Reshaping an antibody interface on the KH domain of KhpB

The surface this antibody covers is formed by two helical stretches of the KH domain of KhpB, an RNA-binding protein from Streptococcus pneumoniae. Its middle is hydrophobic, with acidic side chains along one edge and basic and polar ones around the rest. The binder is an Fv, a pair of heavy and light variable domains. Every structure here, and every gain, loss or tie, is a computed estimate rather than a measurement.

The target sequence is: EQVATEVMAYVQTIIDDMDVEATLSNDYNRRSINLQIDTNEPGRIIGYHGKVLKALQLLAQNYLYNRYSRTFYVTINV

The starting design is: VH: QVQLKESGPGLVAPSQSLSITCTVSGFPLANYGINWVRQPPGKGLEWLGMIILEDFTAYNSALKSRLSISKDNSKSQVFLKMNSLHTDDTARYYCARFVVFGMDYWGQGTTLTVSS VL: DIQMTQSPASLSASVGETVTITCRASGNIKNRLAWYQQKQGKSPQLLVYYANTLADGVPSRFSGSGSGTQYSLKINSLQPEDFGSYYCQHGSIFSQTFGGGTKLEIK

Co-folded model of the target and the binder:
Amino acid sequence: EQVATEVMAYVQTIIDDMDVEATLSNDYNRRSINLQIDTNEPGRIIGYHGKVLKALQLLAQNYLYNRYSRTFYVTINV
Amino acid sequence: QVQLKESGPGLVAPSQSLSITCTVSGFPLANYGINWVRQPPGKGLEWLGMIILEDFTAYNSALKSRLSISKDNSKSQVFLKMNSLHTDDTARYYCARFVVFGMDYWGQGTTLTVSS
Amino acid sequence: DIQMTQSPASLSASVGETVTITCRASGNIKNRLAWYQQKQGKSPQLLVYYANTLADGVPSRFSGSGSGTQYSLKINSLQPEDFGSYYCQHGSIFSQTFGGGTKLEIK
């Protein structure tokens, strides 16, 4: 759906800024959005003790909260 | 009603350390990043650093050796510490909430003067 | 690492005119750009984020545009309350960078 595509594009811009080659795909059910990140450098997206991934998750969720009147949830997987 | 408020010492001698507290209300601090920004008198805005998670921080590379940002989610407080102050550090210091790579809510700022 | 060049540094215009302020980034910033207004003695206020999205409560006479390395803030039908300073800001997961600012004076 449009919301899933928009949050995926947003997360793609962050990953591009990190100079990591990655392909993103999404799926969704109602208001739950799953983003899948496929890369040959997963350690760079996950980071030490997973903190880069946790930050990406927080930023993506904030994007959704501030752009839409309805609540959407996003989960990011690598 | 999102609010941020900075509090600090006002006047500090050179070579001493600065500690400024940002107290937030109207949102759960654990779910948002916070930026620190300063503005010298009559000059533009300068980013100092940010904290996204308790252990995810980033700093202005020119100031990194002197800066430390931490937070206490249970008290809704973010802390800025800066060591080895000099007169060029005289500025108004702001904290601001980080959303969608912008800063949507800012505190009123607190003025720091570094002078003997 | 990204440097932001904002122009003009100062600008005078009459009420009712349209003005444009620009920011150039040293590299492609993928629309991660915000615009702020700062009135004398006040905190900055977010006007636009993600290049072209108006923040809540911002009048529709403000608009952001651009892509890649070139971005603009346009103020249509300038009002007396619009004078003050304007800043662009690029953001990443590791750093934020402000432009040098534009002082807008009403003739």

Numbering runs sequentially along each chain, not by an antibody scheme. Binder residues are labelled heavy or light, and unlabelled residues belong to the target.

At the start, heavy Phe98, heavy Phe101 and light Ile93 cover the hydrophobic middle around Tyr10, Ile14 and Leu59. Heavy CDR2 lies over Lys51 to Ala55, while light Lys30 and light Arg32 pair with Asp16 and Asp17. Each candidate is made from the working design, the best so far, and compared with it.

The first candidate swaps heavy tyrosine 32 to arginine, heavy phenylalanine 56 to valine and light tyrosine 50 to proline, and is predicted to be binding-neutral. Heavy Arg32 rests against Asn62 as the tyrosine did. Heavy Val56 only grazes Lys51 and Ala55 and gives up Val52, and light Pro50 loses Tyr10. New contacts, from heavy Phe101 to Thr13 and light Tyr49 to Asn66, may compensate. The working design stays.

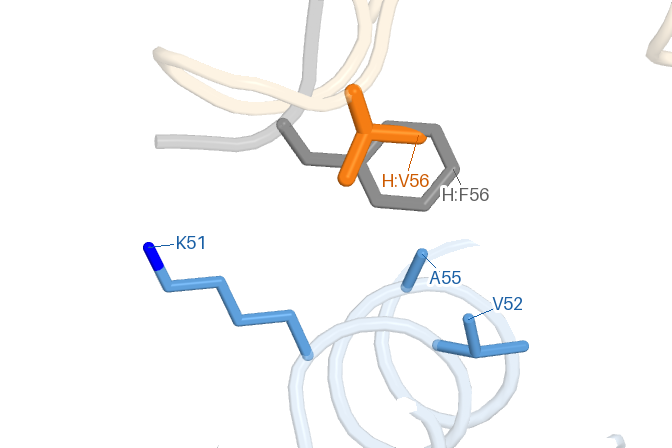
Heavy phenylalanine 56 to valine beside Lys51, Val52 and Ala55, with the old side chain gray, the new one orange and target residues blue. Here and below, any dashes link polar atoms that lie close in one sampled model; some don't hold up in repeat predictions, and the text doesn't count them.

Next come heavy isoleucine 52 to phenylalanine, light arginine 32 to asparagine and light threonine 53 to glutamate, which the calculation marks as strongly affinity-reducing. The originals touched Ala55, gripped Thr13 and Asp17, and hydrogen-bonded to Arg67, respectively. The variant cannot be placed reliably, so its contacts are unknown. Crowding at Ala55 and a lost salt bridge to Asp17 are both plausible, but cannot be separated.

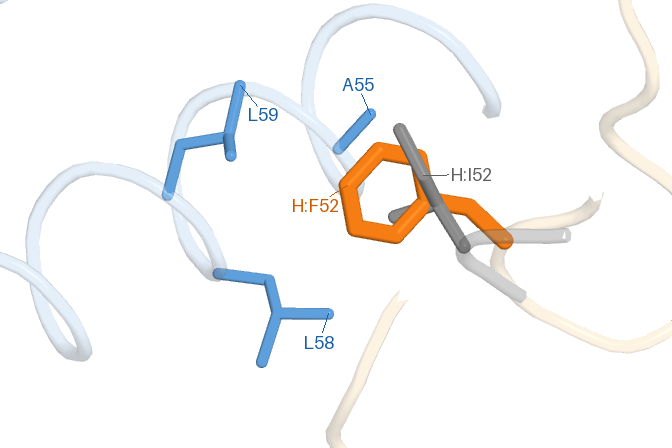
Heavy isoleucine 52 to phenylalanine, with Ala55, Leu58 and Leu59.

With light threonine 53 to serine, the variant is expected to bind about as well as the working design. Serine keeps the hydroxyl and the hydrogen bond to Arg67, so the methyl group seems to add little. A backbone hydrogen bond between heavy Asp55 and Lys51 drops out at no evident cost. The threonine stays.

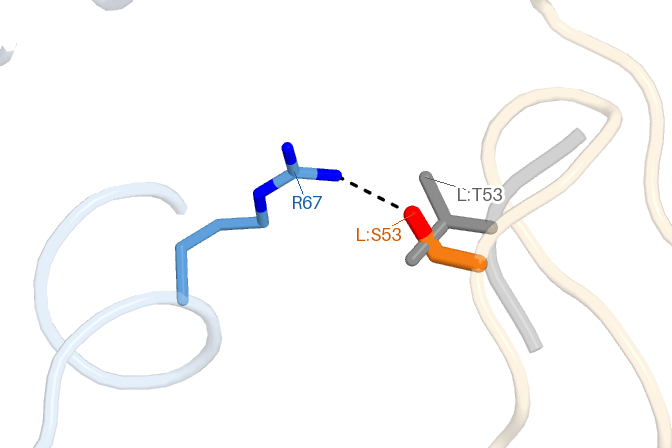
Light threonine 53 to serine, with Arg67.

Swapping light arginine 32 to glutamate, light asparagine 52 to aspartate and light threonine 53 to aspartate is a large predicted loss for binding. No trustworthy complex emerges. Light Asn52 had no stable contact, and an acid at light 53 might suit Arg67, but light Glu32 puts a negative charge where arginine paired with Asp17. Repulsion is a reasonable suspicion, though untested alone.

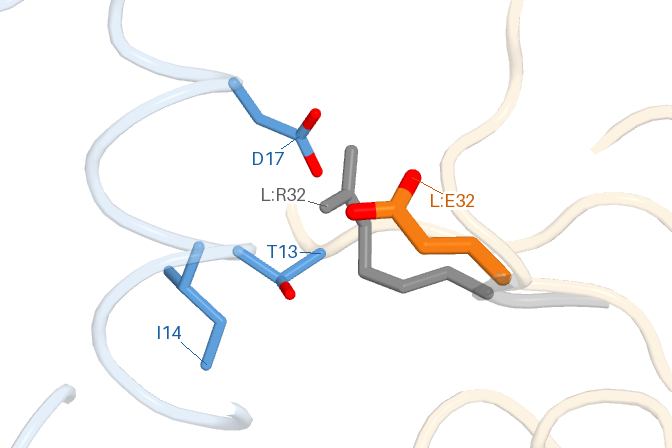
Light arginine 32 to glutamate, with Thr13, Ile14 and Asp17.

Heavy asparagine 31 to proline, heavy leucine 53 to methionine and heavy phenylalanine 101 to lysine are together computed to be strongly affinity-reducing. Heavy Asn31 made a backbone hydrogen bond with Asn62, heavy Leu53 lay against Lys54 and Ala55, and heavy Phe101 sat among Tyr10, Ile14 and Leu59. The new binding mode is uncertain. A charge in that hydrophobic site would be costly, although the proline could also disturb its loop.

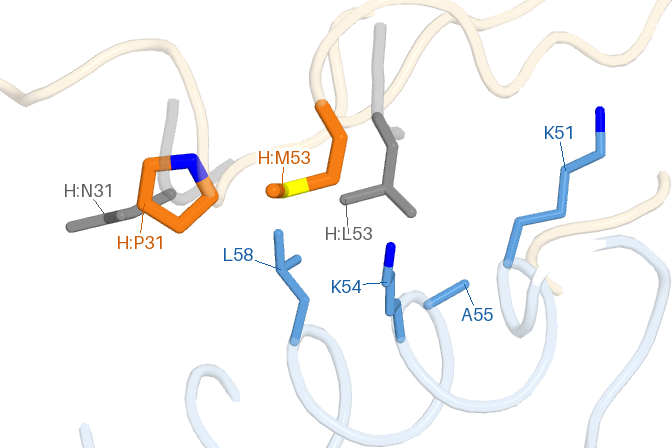
Heavy leucine 53 to methionine and heavy asparagine 31 to proline, laid onto the earlier design's pose, with Lys51, Lys54, Ala55 and Leu58.

The variant with heavy phenylalanine 98 to tyrosine is predicted to bind less tightly than the working design. The phenylalanine, in heavy CDR3, leaned on Leu59. The added hydroxyl may be hard to accommodate in these surroundings, but the model finds no dependable placement to show why.

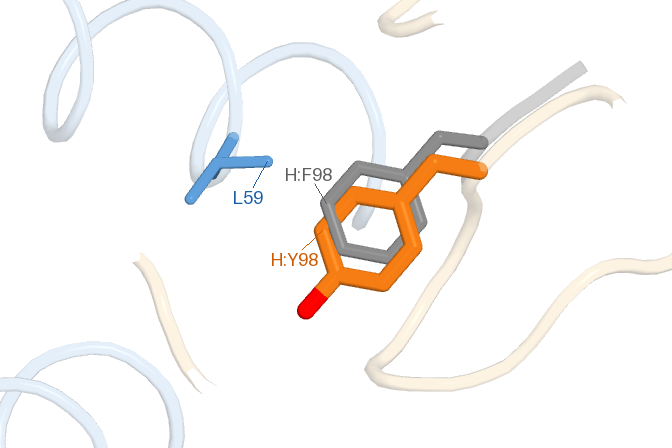
Heavy phenylalanine 98 to tyrosine, with Leu59.

Combining heavy phenylalanine 56 to leucine, heavy aspartate 104 to serine and light lysine 30 to glycine is neutral for predicted binding. Heavy Leu56 only brushes Lys51 and Ala55, heavy Ser104 loses a faint contact with Asn66, and light Gly30 gives up the salt bridge to Asp16. Neighbours appear to take up the slack: light Phe94 reaches Val52, heavy Ile52 reaches Leu59, and heavy Asp55 trades its hydrogen bond with Lys51 for a salt bridge. None of the swaps is kept.

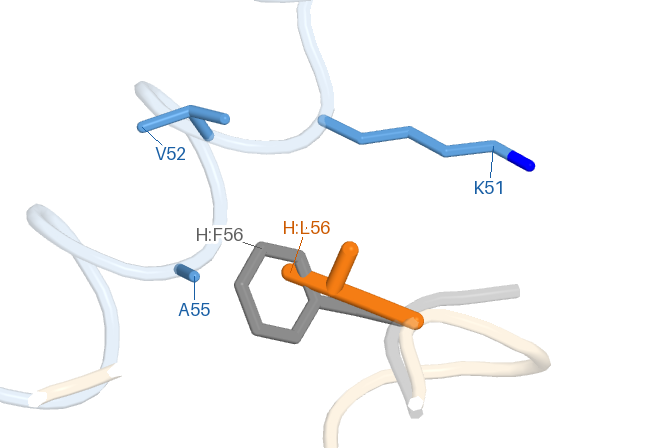
Heavy phenylalanine 56 to leucine, with Lys51, Val52 and Ala55.

The set of heavy phenylalanine 56 to valine, light arginine 32 to asparagine and light phenylalanine 94 to leucine comes out of the modelling as affinity-reducing, with no reliable pose. Heavy Val56 was tolerated in other company, so suspicion falls more on the light chain, where the original residues held Thr13, Asp17 and Met18.

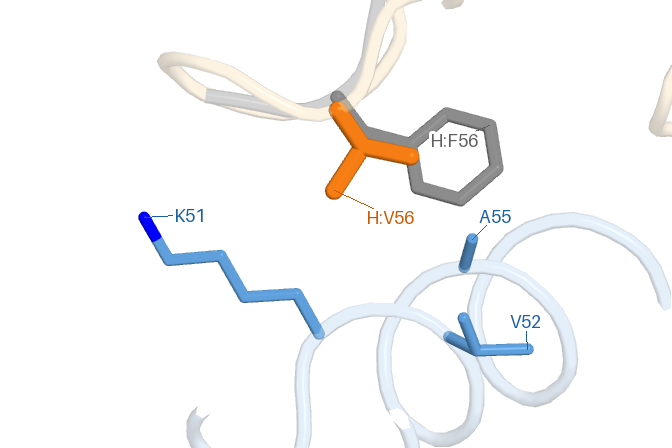
Heavy phenylalanine 56 to valine, with Lys51, Val52 and Ala55.

Taking heavy leucine 53 to glycine gives a variant expected to match the working design in binding. Packing against Lys54 and Ala55 disappears, leaving a faint touch on Leu58. Salt bridging from heavy Asp55 to Lys51 and a hydrogen bond from light Ser92 to Asp17 appear. This CDR2 side chain looks dispensable, but with nothing gained it stays leucine.

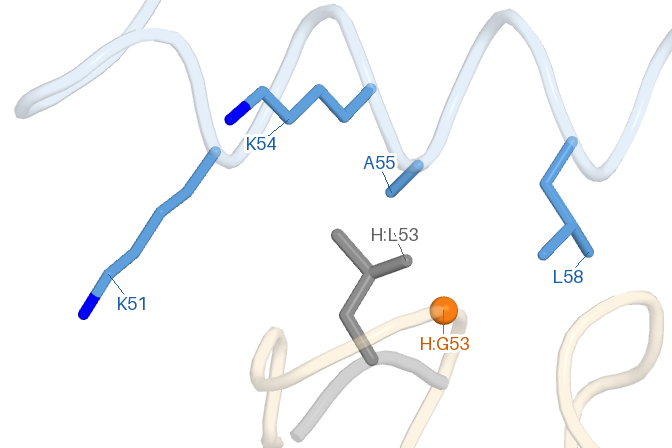
Heavy leucine 53 to glycine, with Lys51, Lys54, Ala55 and Leu58.

Heavy tyrosine 32 to histidine is binding-neutral in the prediction. The smaller ring only skims Leu58 and Asn62, where tyrosine lay firmly against Asn62, and heavy Ile52 picks up Leu59. This CDR1 position seems not to need a large ring. The starting design is still the working design.

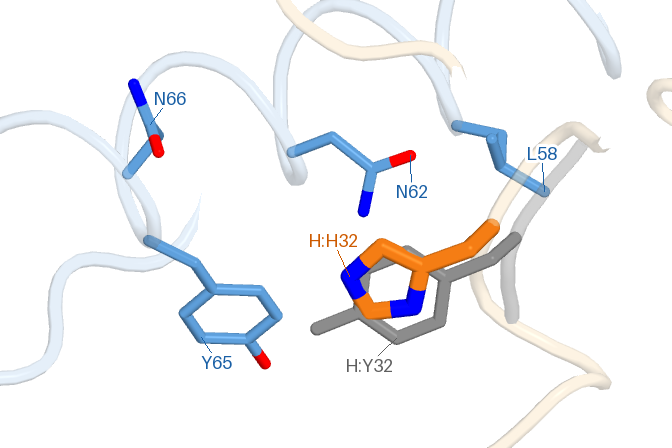
Heavy tyrosine 32 to histidine, with Leu58, Asn62, Tyr65 and Asn66.

For heavy phenylalanine 98 to leucine, the computed verdict is strongly affinity-enhancing. Leucine actually touches less, just grazing Leu59 and Asn62. Elsewhere, light Tyr49 gains a hydrogen bond to Asn66 and light Lys30 shifts its salt bridge from Asp16 to Asp17. The smaller side chain may let the surrounding loops seat better, though the contacts do not establish that. This becomes the working design.

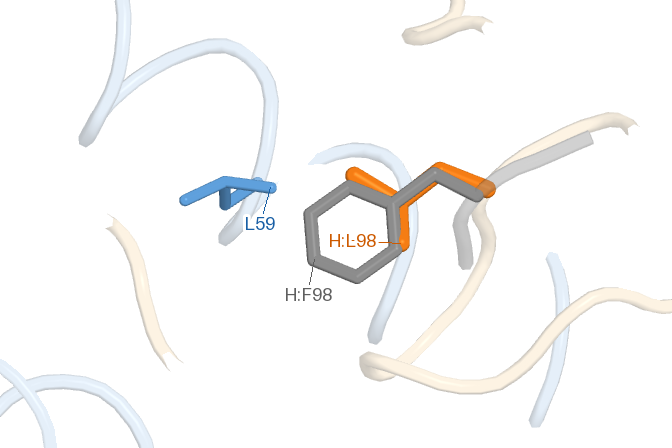
Heavy phenylalanine 98 to leucine, with Leu59.

The heavy tyrosine 32 to glutamate variant is predicted to bind more weakly than the new working design. Glutamate makes only glancing contact with Leu58 and Asn62, and the backbone hydrogen bond with Asn62 passes from heavy Asn31 to heavy Val100. Histidine made equally light contact without penalty, so a negative charge beside Leu58 is the likelier problem.

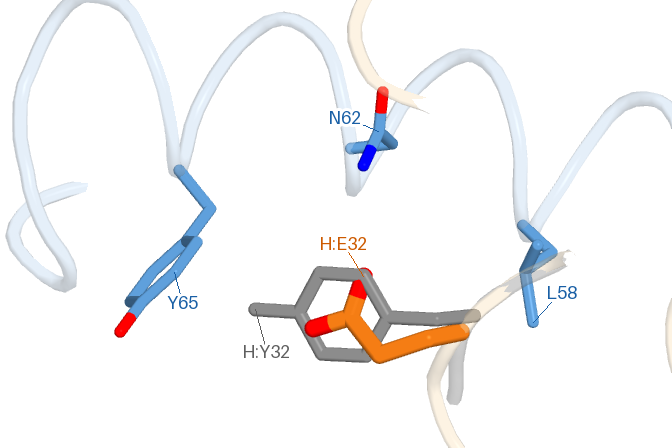
Heavy tyrosine 32 to glutamate, with Leu58, Asn62 and Tyr65.

Light arginine 32 to glutamine is a large loss for modelled binding. Arginine hydrogen-bonded to Thr13, including its backbone, and formed a salt bridge with Asp17. Glutamine merely rests on Thr13 and offers Asp17 a neutral hydrogen bond. Heavy Phe101 also loses Leu59, and heavy Val100 and light Tyr49 lose Asn66, suggesting that in this design the arginine steadies the wider interface.

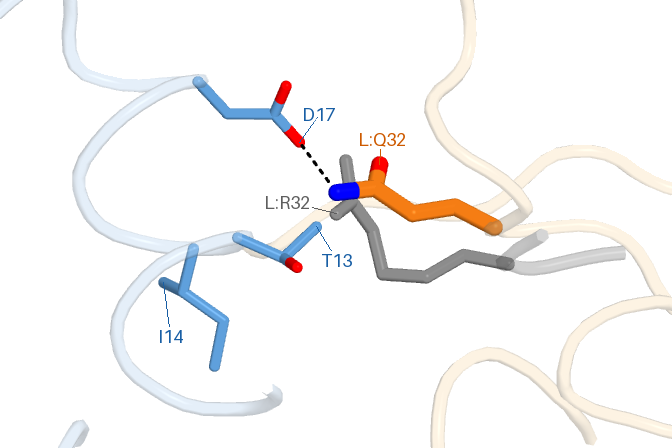
Light arginine 32 to glutamine, with Thr13, Ile14 and Asp17.

The calculation classes light isoleucine 93 to valine as affinity-reducing. Isoleucine reached from light CDR3 to Ile14 and Leu59, whereas valine, one carbon shorter, only brushes those two and Met18. The same two contacts with Asn66 go as well. In this setting valine probably leaves the hydrophobic middle underfilled.

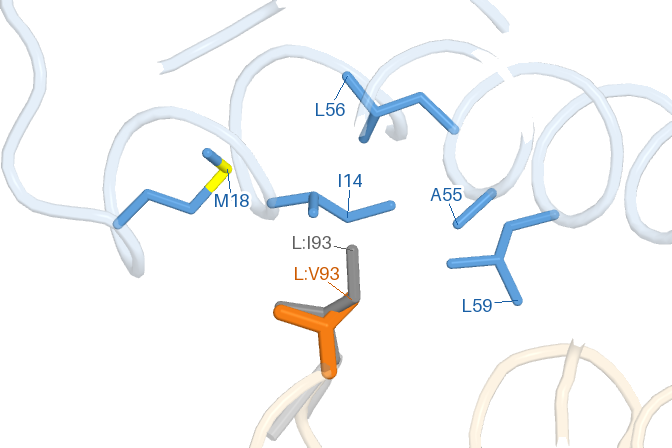
Light isoleucine 93 to valine, with Ile14, Met18, Ala55, Leu56 and Leu59.

With heavy glycine 33 to alanine, the variant is expected to bind more tightly than the working design. Both residues scarcely reach Leu58, so the effect is probably indirect, perhaps through a stiffer CDR1 or better packing within the antibody. Light Ile93 gains Leu56, light Ser92 meets Asp17 and light Lys30 returns to Asp16, while heavy Phe101 lets go of Leu59 and light Thr53 of Arg67. The working design now carries heavy Ala33 and heavy Leu98.

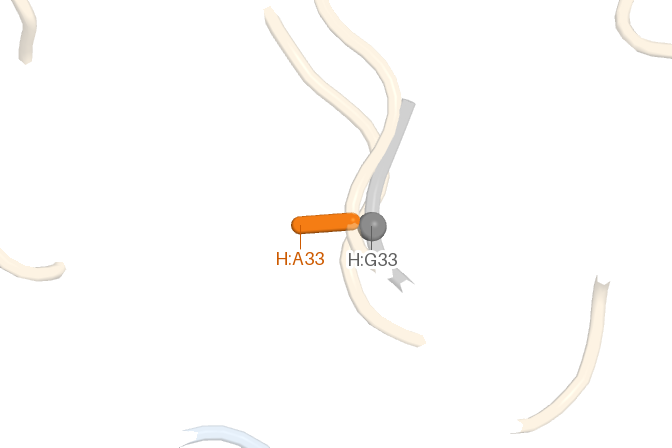
Heavy glycine 33 to alanine, with no target residue near enough to be drawn.

Heavy leucine 98 to tyrosine is predicted to be a large loss for binding. The ring restores firm contact with Leu59, where leucine now only grazed Asn62. Although some contacts form around Thr13 and Asp17, heavy Val100 loses Tyr10, light Lys30 loses Thr13 and light Arg32 loses a hydrogen bond to Thr13. With these neighbours, the extra bulk may shift the binder unfavourably.

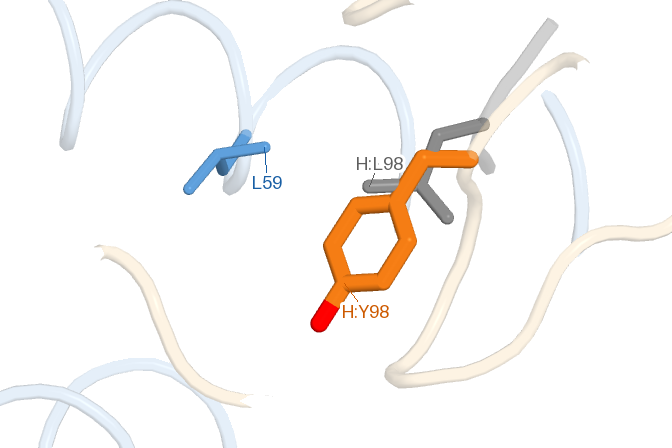
Heavy leucine 98 to tyrosine, with Leu59.

Light arginine 32 to glutamine, now tried alongside heavy Ala33, is computed to be strongly affinity-reducing. Glutamine keeps the packing and the backbone hydrogen bond at Thr13 but no longer holds Asp17. Heavy Val100 and light Tyr49 again come away from Asn66, so the alanine does not appear to make up for the arginine.

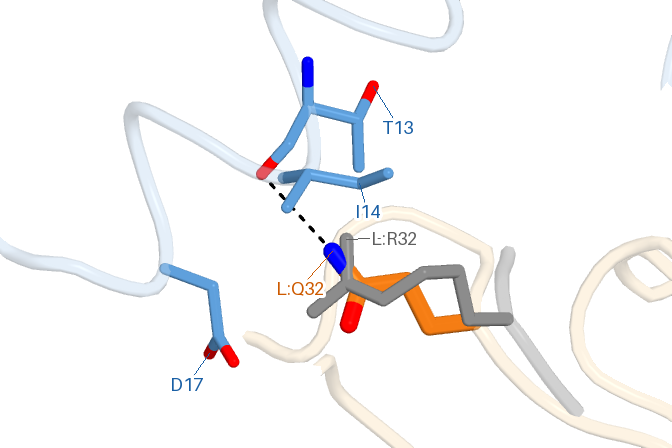
Light arginine 32 to glutamine, with Thr13, Ile14 and Asp17.

The candidate combining heavy leucine 98 to tyrosine, light arginine 32 to glutamine and light isoleucine 93 to valine is predicted to bind more tightly than the working design. Heavy Tyr98 lies against Leu59, and light Val93 holds Ile14 and Leu59 while giving up Met18 and Leu56. Light Gln32 rests on Thr13 and hydrogen-bonds to Asp17, whose salt bridge now comes from light Lys30. Heavy Phe101 gains Thr13 and light Tyr50 gains Tyr63.

Each of these swaps lost ground alone, though valine was tested before heavy Ala33 arrived, so none can take the credit. One reading is that the smaller valine makes room for tyrosine near Leu59, while glutamine suits the adjusted fit. All three are kept.

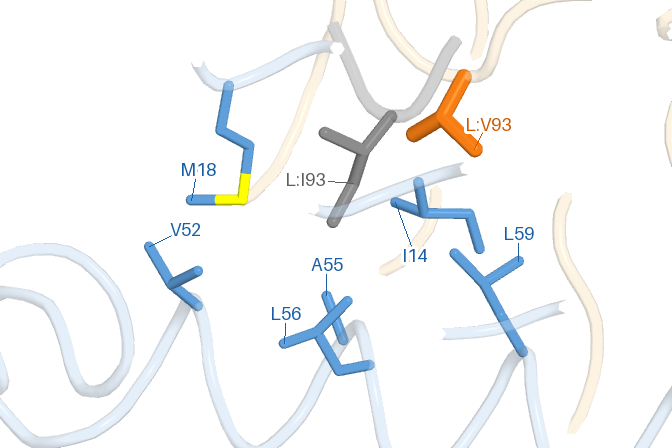
Light isoleucine 93 to valine, with Ile14, Met18, Val52, Ala55, Leu56 and Leu59.

That candidate is the best overall. It differs from the start by heavy Ala33, heavy Tyr98, light Gln32 and light Val93, is predicted to bind far better, and has a confidently modelled interface.

Its sequence is: VH: QVQLKESGPGLVAPSQSLSITCTVSGFPLANYAINWVRQPPGKGLEWLGMIILEDFTAYNSALKSRLSISKDNSKSQVFLKMNSLHTDDTARYYCARYVVFGMDYWGQGTTLTVSS VL: DIQMTQSPASLSASVGETVTITCRASGNIKNQLAWYQQKQGKSPQLLVYYANTLADGVPSRFSGSGSGTQYSLKINSLQPEDFGSYYCQHGSVFSQTFGGGTKLEIK

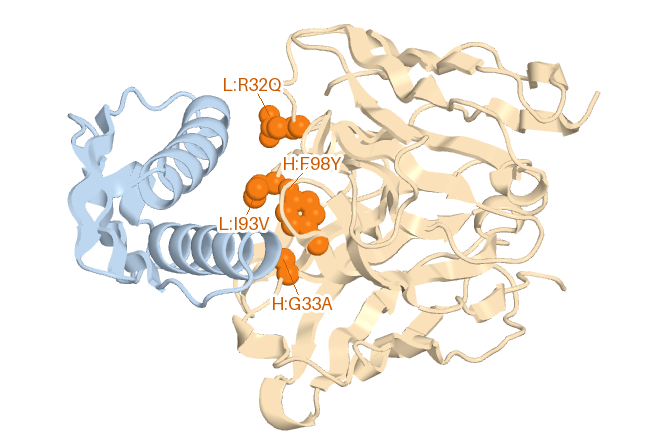
The whole final complex, with the target pale blue, the binder pale orange and side chains that differ from the start as orange spheres.

The predictions favor a closely fitted, uncharged cover for Tyr10, Ile14, Met18 and Leu59, supplied by heavy 98, heavy Val100, heavy Phe101, light 93 and light Phe94. Sizes should be chosen together: leucine at heavy 98 works with light Ile93 and light Arg32, while tyrosine succeeds only with light Val93 and light Gln32. Alanine is preferred to glycine at heavy 33.

At the acidic edge, the models favor a hydrogen-bond donor at light 32 and a positive partner for Asp17, either light Arg32 or, in the final combination, light Lys30. Contacts with Asn66 from heavy Val100 and light Tyr49 tend to accompany the better designs. Heavy 53, heavy 56 and light 53 accept smaller side chains without predicted gain. The things to avoid are glutamate at heavy 32, removing light Arg32 on its own and, on the weaker evidence of combined swaps, an acid facing Asp17 or a charge in place of heavy Phe101.